A phenylalanine set in a loop, between a valine and a proline, is the most distinctive residue of the site considered here. It belongs to the target, a DUF4158 domain-containing protein (the sequence may cover only one domain), and the binder is a nanobody. All structures and outcomes below are model predictions, untested by experiment.

Target sequence: MRRTPTISPLKPDQRSFLRRLNQVDGEYLMATGLRDKLAACALVQIGYARRHPVFPHHFVIAAAGEYYLDRIMRAD

Starting nanobody: EVQLVESGGGLVQPGGSLRLSCAASGRTSSLRVVGWFRQAPGQEREFVALILWRDGSTDYSDSAKGRFTISRDNAKNTVYLQMNSLKPEDTGVYFCAAPNRSSLDNVYWGQGTQVTVSS

Predicted structure:
């Protein structure tokens, strides 16, 4: 079974940050450096992560981001 | 649940210093981050500083950088905001806050402490 990719594959920094969001299992994670902040912003723009409404630079994985990681881990 | 109580506010002249305290009680083992926010009359609450519990990492608003320092006492569930070089623009009610672990989009807030900077 094959699905059309959405836009483009995530860049390495974006994928790395998304994996970390997935590892905290629904908790918010703070992006602490410029690399992580840029990656997190990109993930929010495509709907893979959401921002905390009060605390700056805190992000949580969204369902679409979980789905993306599940697809690339299965490699099918 | 977590209760947060601020203290240390007061009246100071421009250029002065104050140290605010935020005492946490209740289920404090669930704390992951504590932040300071402030609200001037007629304005929305704005971020000042935060500290992560795990590794002590901090972040500051542009207006706080270089003048304010957030810290915590590892032996106590207390967070401090050292405010130096105070300006009239820093006047407002200062709140500490922590995310509610059971509802991550909700936030525990203290009742606030007044800081007034006036000549």
């Amino acid at each position: 079974m094959r699905r059309t990719p959405t836009i483009s594959p995530l860049k390495p920094d974006q994928r790395s940050f998304l994996r970390r969001l997935n590892q905290v299992d629904g908790e918010y994670l703070m992006a602490t450096g410029l690399r992580d902040k840029l990656a997190a912003c990109a993930l929010v723009q495509i709907g893979y992560a959401r921002r905390h409404p009060v605390f700056p630079h805190h992000f949580v994985i969204a369902a679409a981001g979980e789905y993306y990681l599940d697809r690339i881990m299965r490699a099918d | 649940e977590v209760q947060l109580v601020e203290s240390g506010g007061g009246l100071v002249q421009p250029g002065g210093s104050l140290r605010l305290s935020c005492a946490a009680s209740g289920r404090t083992s669930s704390l992951r981050v504590v932040g300071w926010f402030r609200q001037a009359p007629g304005q929305e609450r704005e971020f000042v500083a935060l500290i992560l519990w795990r590794d002590g990492s901090t972040d500051y608003s542009d207006s706080a950088k270089g003048r304010f320092t957030i810290s915590r006492d590892n032996a106590k569930n207390t967070v401090y905001l050292q405010m130096n070089s105070l300006k009239p623009e820093d006047t407002g009610v200062y709140f500490c806050a922590a995310p509610n672990r059971s509802s991550l989009d909700n936030v525990y807030w203290g009742q606030g402490t007044q800081v007034t900077v006036s000549s």

Residues are numbered sequentially along each chain, not by an antibody scheme. The phenylalanine is target F55, and the binder surrounds it with V33, F37, A97, P99 and V107. Nearby, binder L50, L52 and D59 rest on target M30, while CDR3 forms salt bridges from R101 to target E27 and from D105 to target R50. Each round mutates the running best, initially this nanobody, and is compared with it.

In silico, D59→S + A97→L + V107→Y should lower affinity for the target. In CDR3, L97 keeps its hold on target F55, but Y107 trades that ring for target H52, and the backbone hydrogen bond from binder L104 to H52 disappears. S59, in CDR2, hardly reaches target M30. The larger side chains may crowd the F55 loop, although no single mutation can be blamed.

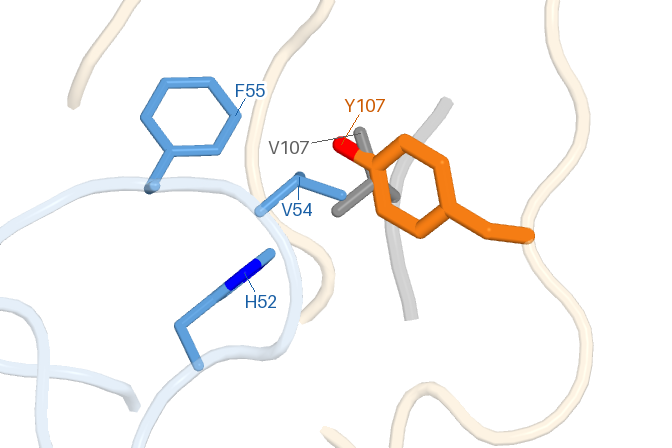
V107→Y near target H52, V54 and F55, with the old binder laid onto the new pose, the old side chain gray, the new one orange and target residues blue. Each close-up shows one of several predicted models, with close polar atoms joined by dashes; the text counts only contacts that most of the models share.

The L52→Y + P99→M + D105→E variant's modelled engagement with the target likely remains steady. Y52, in CDR2, adds a hydrogen bond to target H58, and M99, in CDR3, extends beyond target F55 to Y28, H52 and H58. E105, however, gives up the aspartate's links to target Y28, R50 and P53. Gains and losses may cancel, and the starting design is retained.

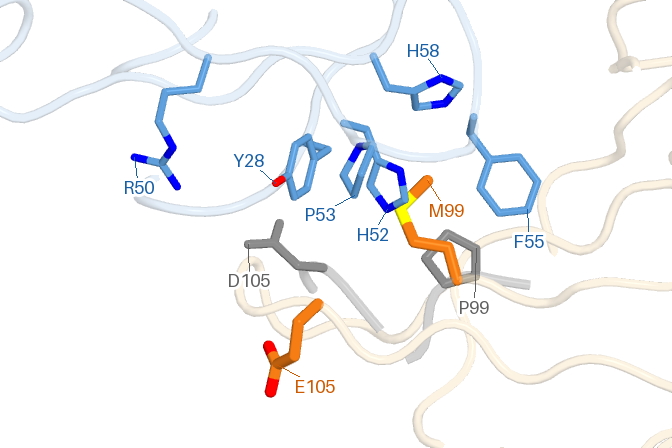
P99→M and D105→E among target Y28, R50, H52, P53, F55 and H58.

The D59→S variant is expected to bind on par with the running best. The shorter serine only grazes target M30, so the aspartate's packing there appears dispensable. This also suggests that the first round's loss involves its CDR3 mutations.

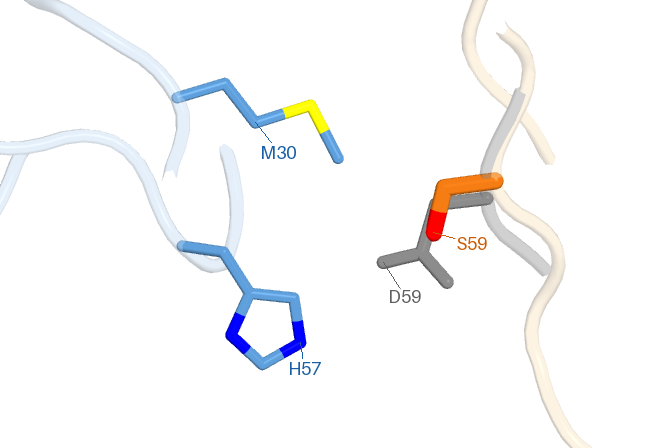
D59→S beside target M30 and H57.

Predicted binding deteriorates after L50→I. This CDR2 position still meets target M30 but exchanges P56 for F55, and binder D59 slips off M30. Since the two side chains are equally large and similarly hydrophobic, the cost probably lies in shape: isoleucine branches closer to the backbone.

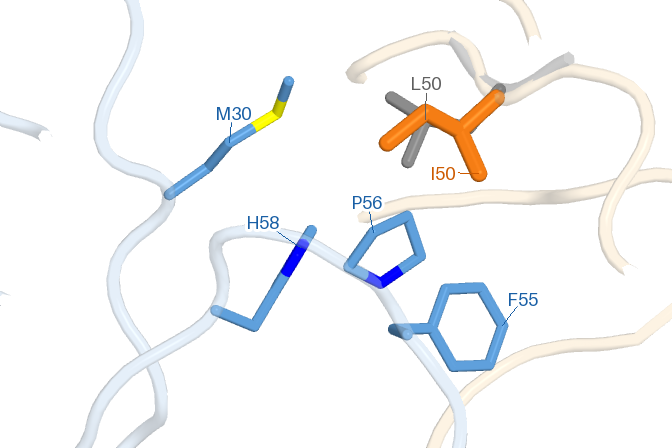
L50→I with target M30, F55, P56 and H58.

By computation, D59→R + L104→R + V107→I should weaken affinity. R59 hydrogen-bonds to target H57 but lies near target K37, and R104 approaches target R50, so each arginine faces a like charge. I107, meanwhile, leaves target F55 for H52. Repulsion and poorer packing are both plausible causes, and this round cannot separate them.

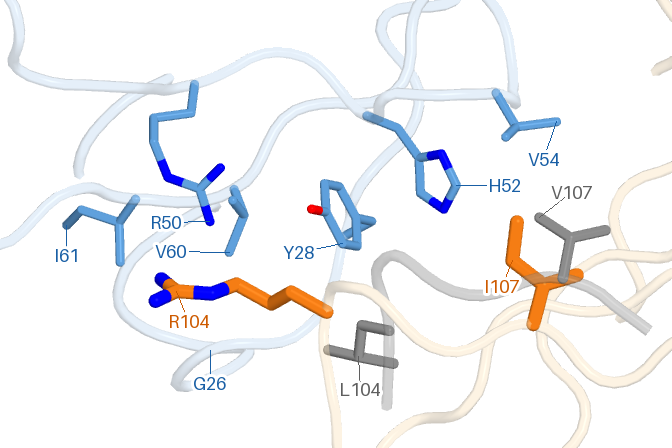
L104→R and V107→I near target Y28, R50, H52, V54 and V60.

With binder L50→R, modelled engagement with the target likely fades. The variant cannot be placed reliably, so its contacts are unknown. The leucine lies against target M30 and P56, nonpolar neighbours that would offer a long, charged side chain little compensation for leaving water.

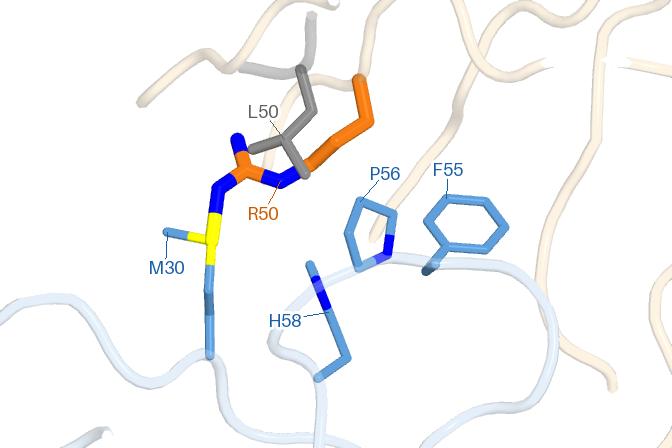
Binder L50→R with target M30, F55, P56 and H58.

The G35→R + L50→I + R101→Q variant is predicted to bind far more weakly than the running best. Again no dependable pose emerges. Arginine replaces a CDR1 glycine at the edge of target F55, where space is presumably scarce, and glutamine cannot preserve the salt bridge to target E27. Either could compound the penalty already seen for I50.

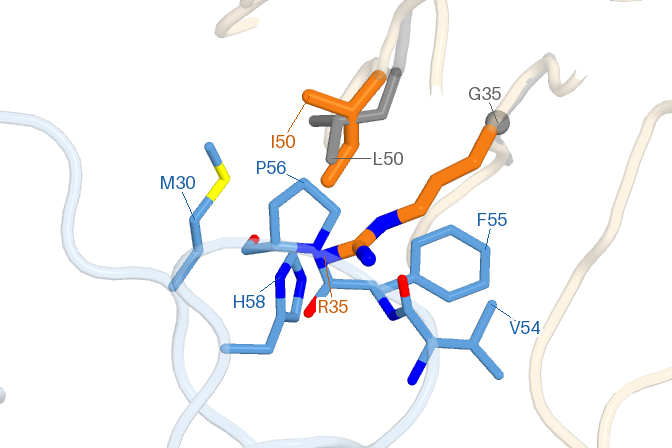
L50→I and G35→R near target M30, V54, F55, P56 and H58, with the variant laid onto the earlier design's pose.

Computed binding remains comparable after V33→T. Threonine, nearly the same shape as valine, keeps this CDR1 position against target F55 and adds a hydrogen bond to target H58. That bond may only repay the cost of desolvating the hydroxyl, and valine stays.

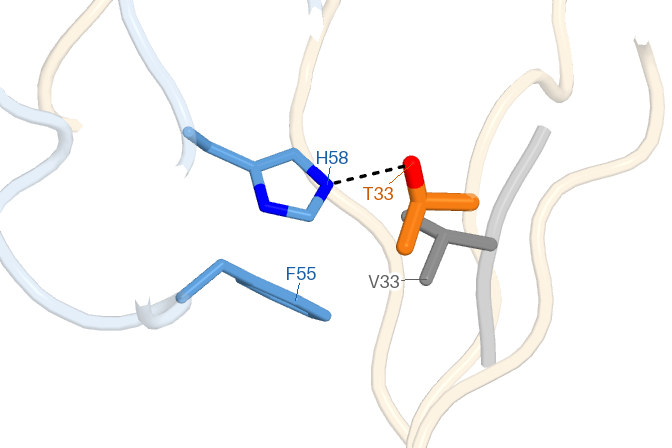
V33→T beside target F55 and H58.

In silico, L104→N should not alter affinity for the target. Asparagine loses the packing on target E27 but retains target Y28 and the backbone hydrogen bond to target H52. A hydrophobic side chain seems unnecessary at this point in CDR3.

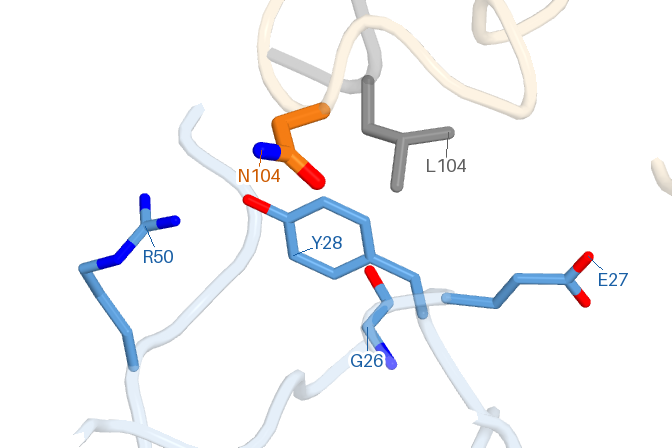
L104→N near target G26, E27, Y28 and R50.

The P99→M variant's predicted engagement likely intensifies, and it becomes the running best. Proline touches only target F55, whereas the long, flexible methionine also reaches Y28, H52 and H58, and its sulfur is well suited to aromatic neighbours. Binder V33 gains target H58 too. These additions apparently outweigh the packing lost by binder D59, A97 and D105. They also suggest that Y52, E105 or both masked this benefit in the second round.

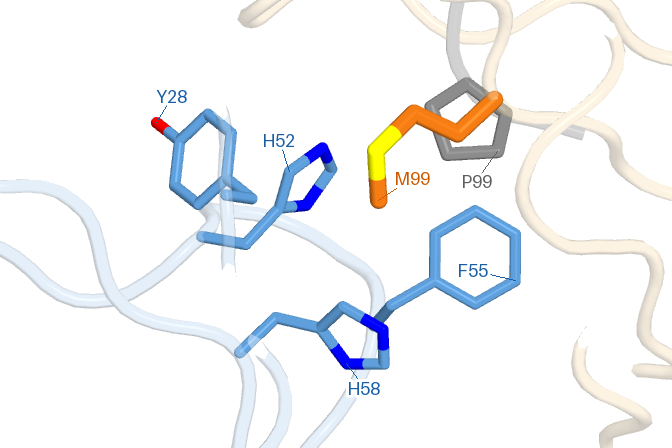
P99→M among target Y28, H52, F55 and H58.

The A97→Y variant is expected to bind far more weakly than the running best, which now carries M99. No trustworthy pose is obtained. The alanine only brushes target F55, but a light contact need not mean spare room: a tyrosine ring probably intrudes on the space that F55 occupies.

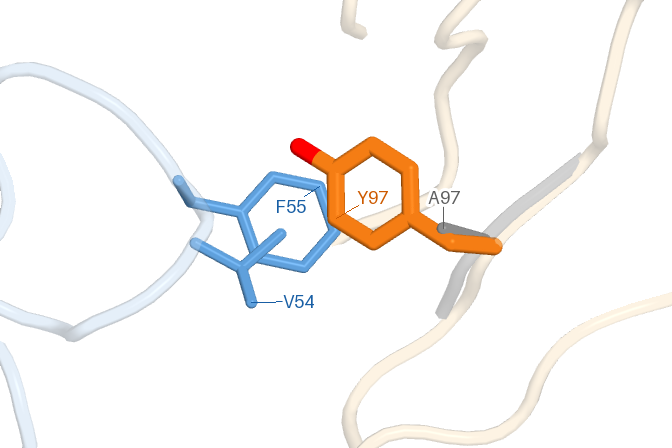
A97→Y near target V54 and F55, with the variant laid onto the earlier design's pose.

Modelled binding declines after A98→V + D105→W + V107→M. Of these CDR3 residues, V98 remains marginal to target F55, and M107 keeps target V54 and F55 while adding H52. W105 forfeits the hydrogen bond to target Y28 and the salt bridge to target R50, and binder L104 loses its backbone bond to H52. The missing polar links are a likely, though unisolated, cause.

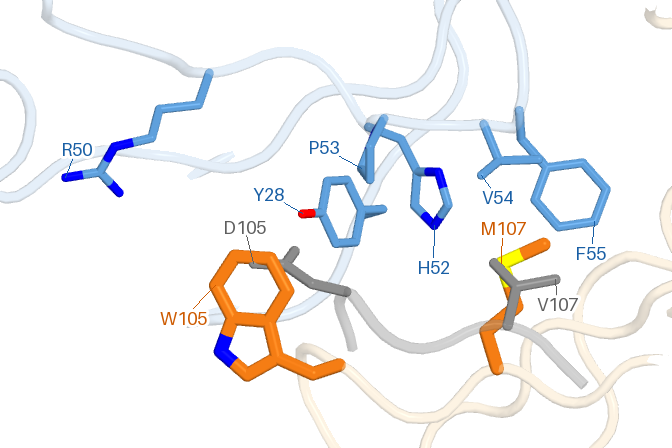
D105→W and V107→M with target Y28, R50, H52, P53, V54 and F55.

By computation, L104→V should leave affinity about the same. Valine merely skims target G26, Y28 and R50 and lacks the backbone bond to target H52. Elsewhere, binder D105 regains target P53 and binder V33 loses target H58. As with asparagine, the position proves tolerant, and leucine is kept.

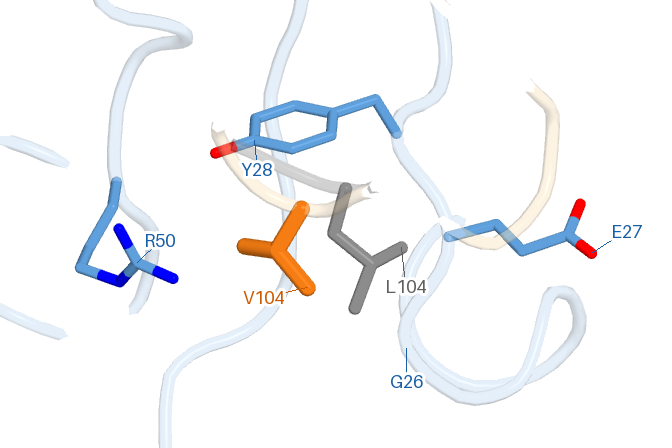
L104→V near target G26, E27, Y28 and R50.

With R32→L, predicted engagement likely strengthens, and this mutation joins M99 in the running best. In the preceding design the CDR1 arginine forms a salt bridge with target E27, whereas leucine makes no lasting contact. The only gain is binder D105 packing on target P53, which also accompanies V104 without benefit. The contacts therefore do not explain the result.

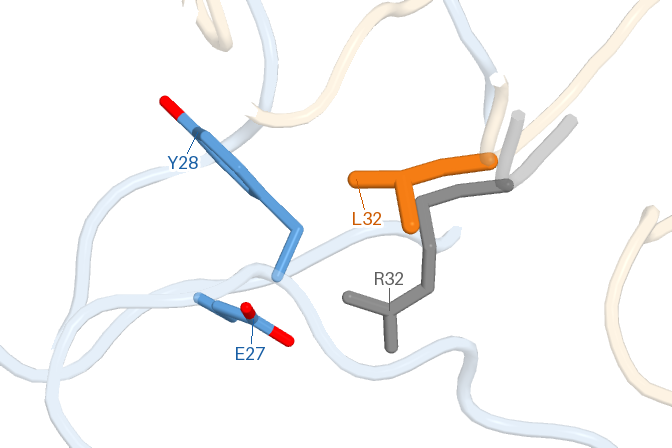
Binder R32→L beside target E27 and Y28.

The V33→P + D59→T + D105→H variant is predicted to bind much more weakly than the running best. P33 abandons target F55 and H58, and H105 still touches target Y28 but without the hydrogen bond or the packing on target P53. T59 reaches target M30 as binder L50 loses it. Proline may distort CDR1, but its share cannot be distinguished from that of the other mutations.

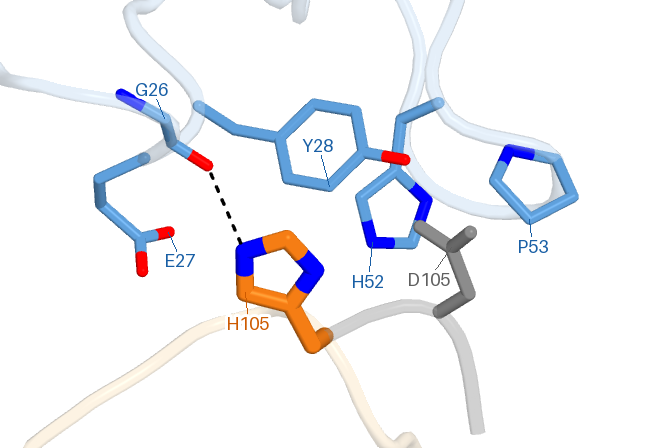
D105→H near target G26, E27, Y28, H52 and P53.

Expected binding is essentially unchanged after R54→S. Neither side chain at this CDR2 position makes a stable contact with the target, which probably explains the indifference. The arginine is retained.

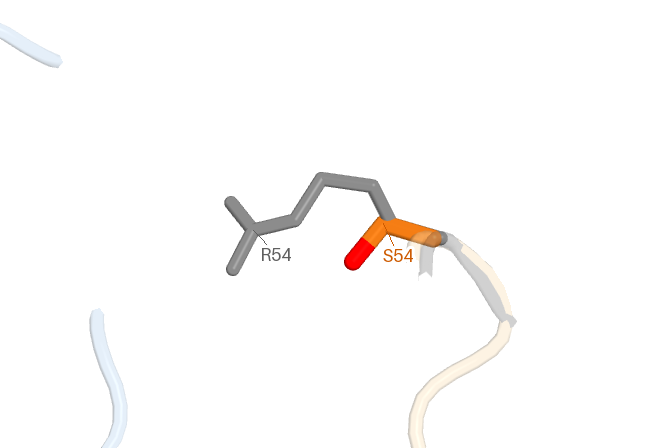
Binder R54→S, with no target residue close enough to be drawn.

In silico, S57→I + N100→K + L104→E should raise affinity for the target, and all are carried forward. I57 gives CDR2 a new contact with target T32, whose methyl group suits a hydrophobic partner. In CDR3, K100 has no persistent partner and E104 scarcely meets target Y28. Around them, binder L32 settles on Y28, binder S102 forms a backbone-to-backbone hydrogen bond with it, and binder D59 returns to target M30, while binder L50 loses a contact with target F55. The benefit may come from the new packing, from a resettled CDR3 or from both, and cannot be assigned to one mutation.

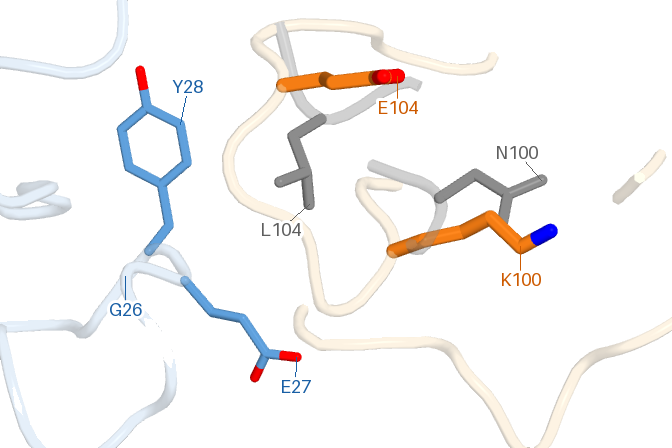
L104→E and N100→K near target G26, E27 and Y28.

The best design overall thus carries R32→L + S57→I + P99→M + N100→K + L104→E. Its interface is modelled with confidence, and it is predicted to bind far better than the starting nanobody.

Final sequence: EVQLVESGGGLVQPGGSLRLSCAASGRTSSLLVVGWFRQAPGQEREFVALILWRDGITDYSDSAKGRFTISRDNAKNTVYLQMNSLKPEDTGVYFCAAMKRSSEDNVYWGQGTQVTVSS

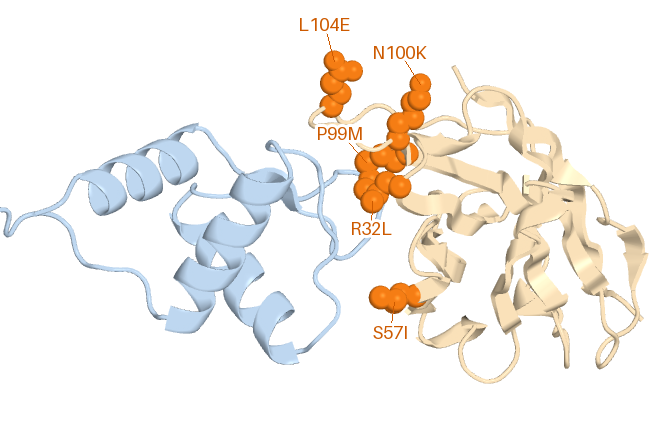
The final complex, with the target pale blue, the binder pale orange and the side chains that differ from the start as orange spheres.

The predictions favor a binder that encloses target V54, F55 and P56 in a close-fitting nonpolar surface. Framework F37, F47 and W109 supply its aromatic part, with small residues at binder positions 33, 35, 97 and 107. Position 33 accepts valine or threonine. Extra reach pays at position 99, where methionine spans target Y28, H52, F55 and H58. Leucine is preferred at binder position 50, against target M30 and P56, and the best design adds hydrophobic side chains at binder positions 32 and 57, facing target Y28 and T32.

At the polar edge, the favored design keeps binder R101 paired with target E27, and binder D105 with target Y28 and R50, although neither is mutated alone. Binder positions 54, 59 and 104 tolerate the single substitutions tried. The predictions argue against tyrosine at binder position 97 and against isoleucine or arginine at binder position 50. Less certainly, because the evidence comes from combined mutations, they discourage bulk at binder positions 35 and 107, proline at 33, replacement of D105, and positive charge near target K37 or R50.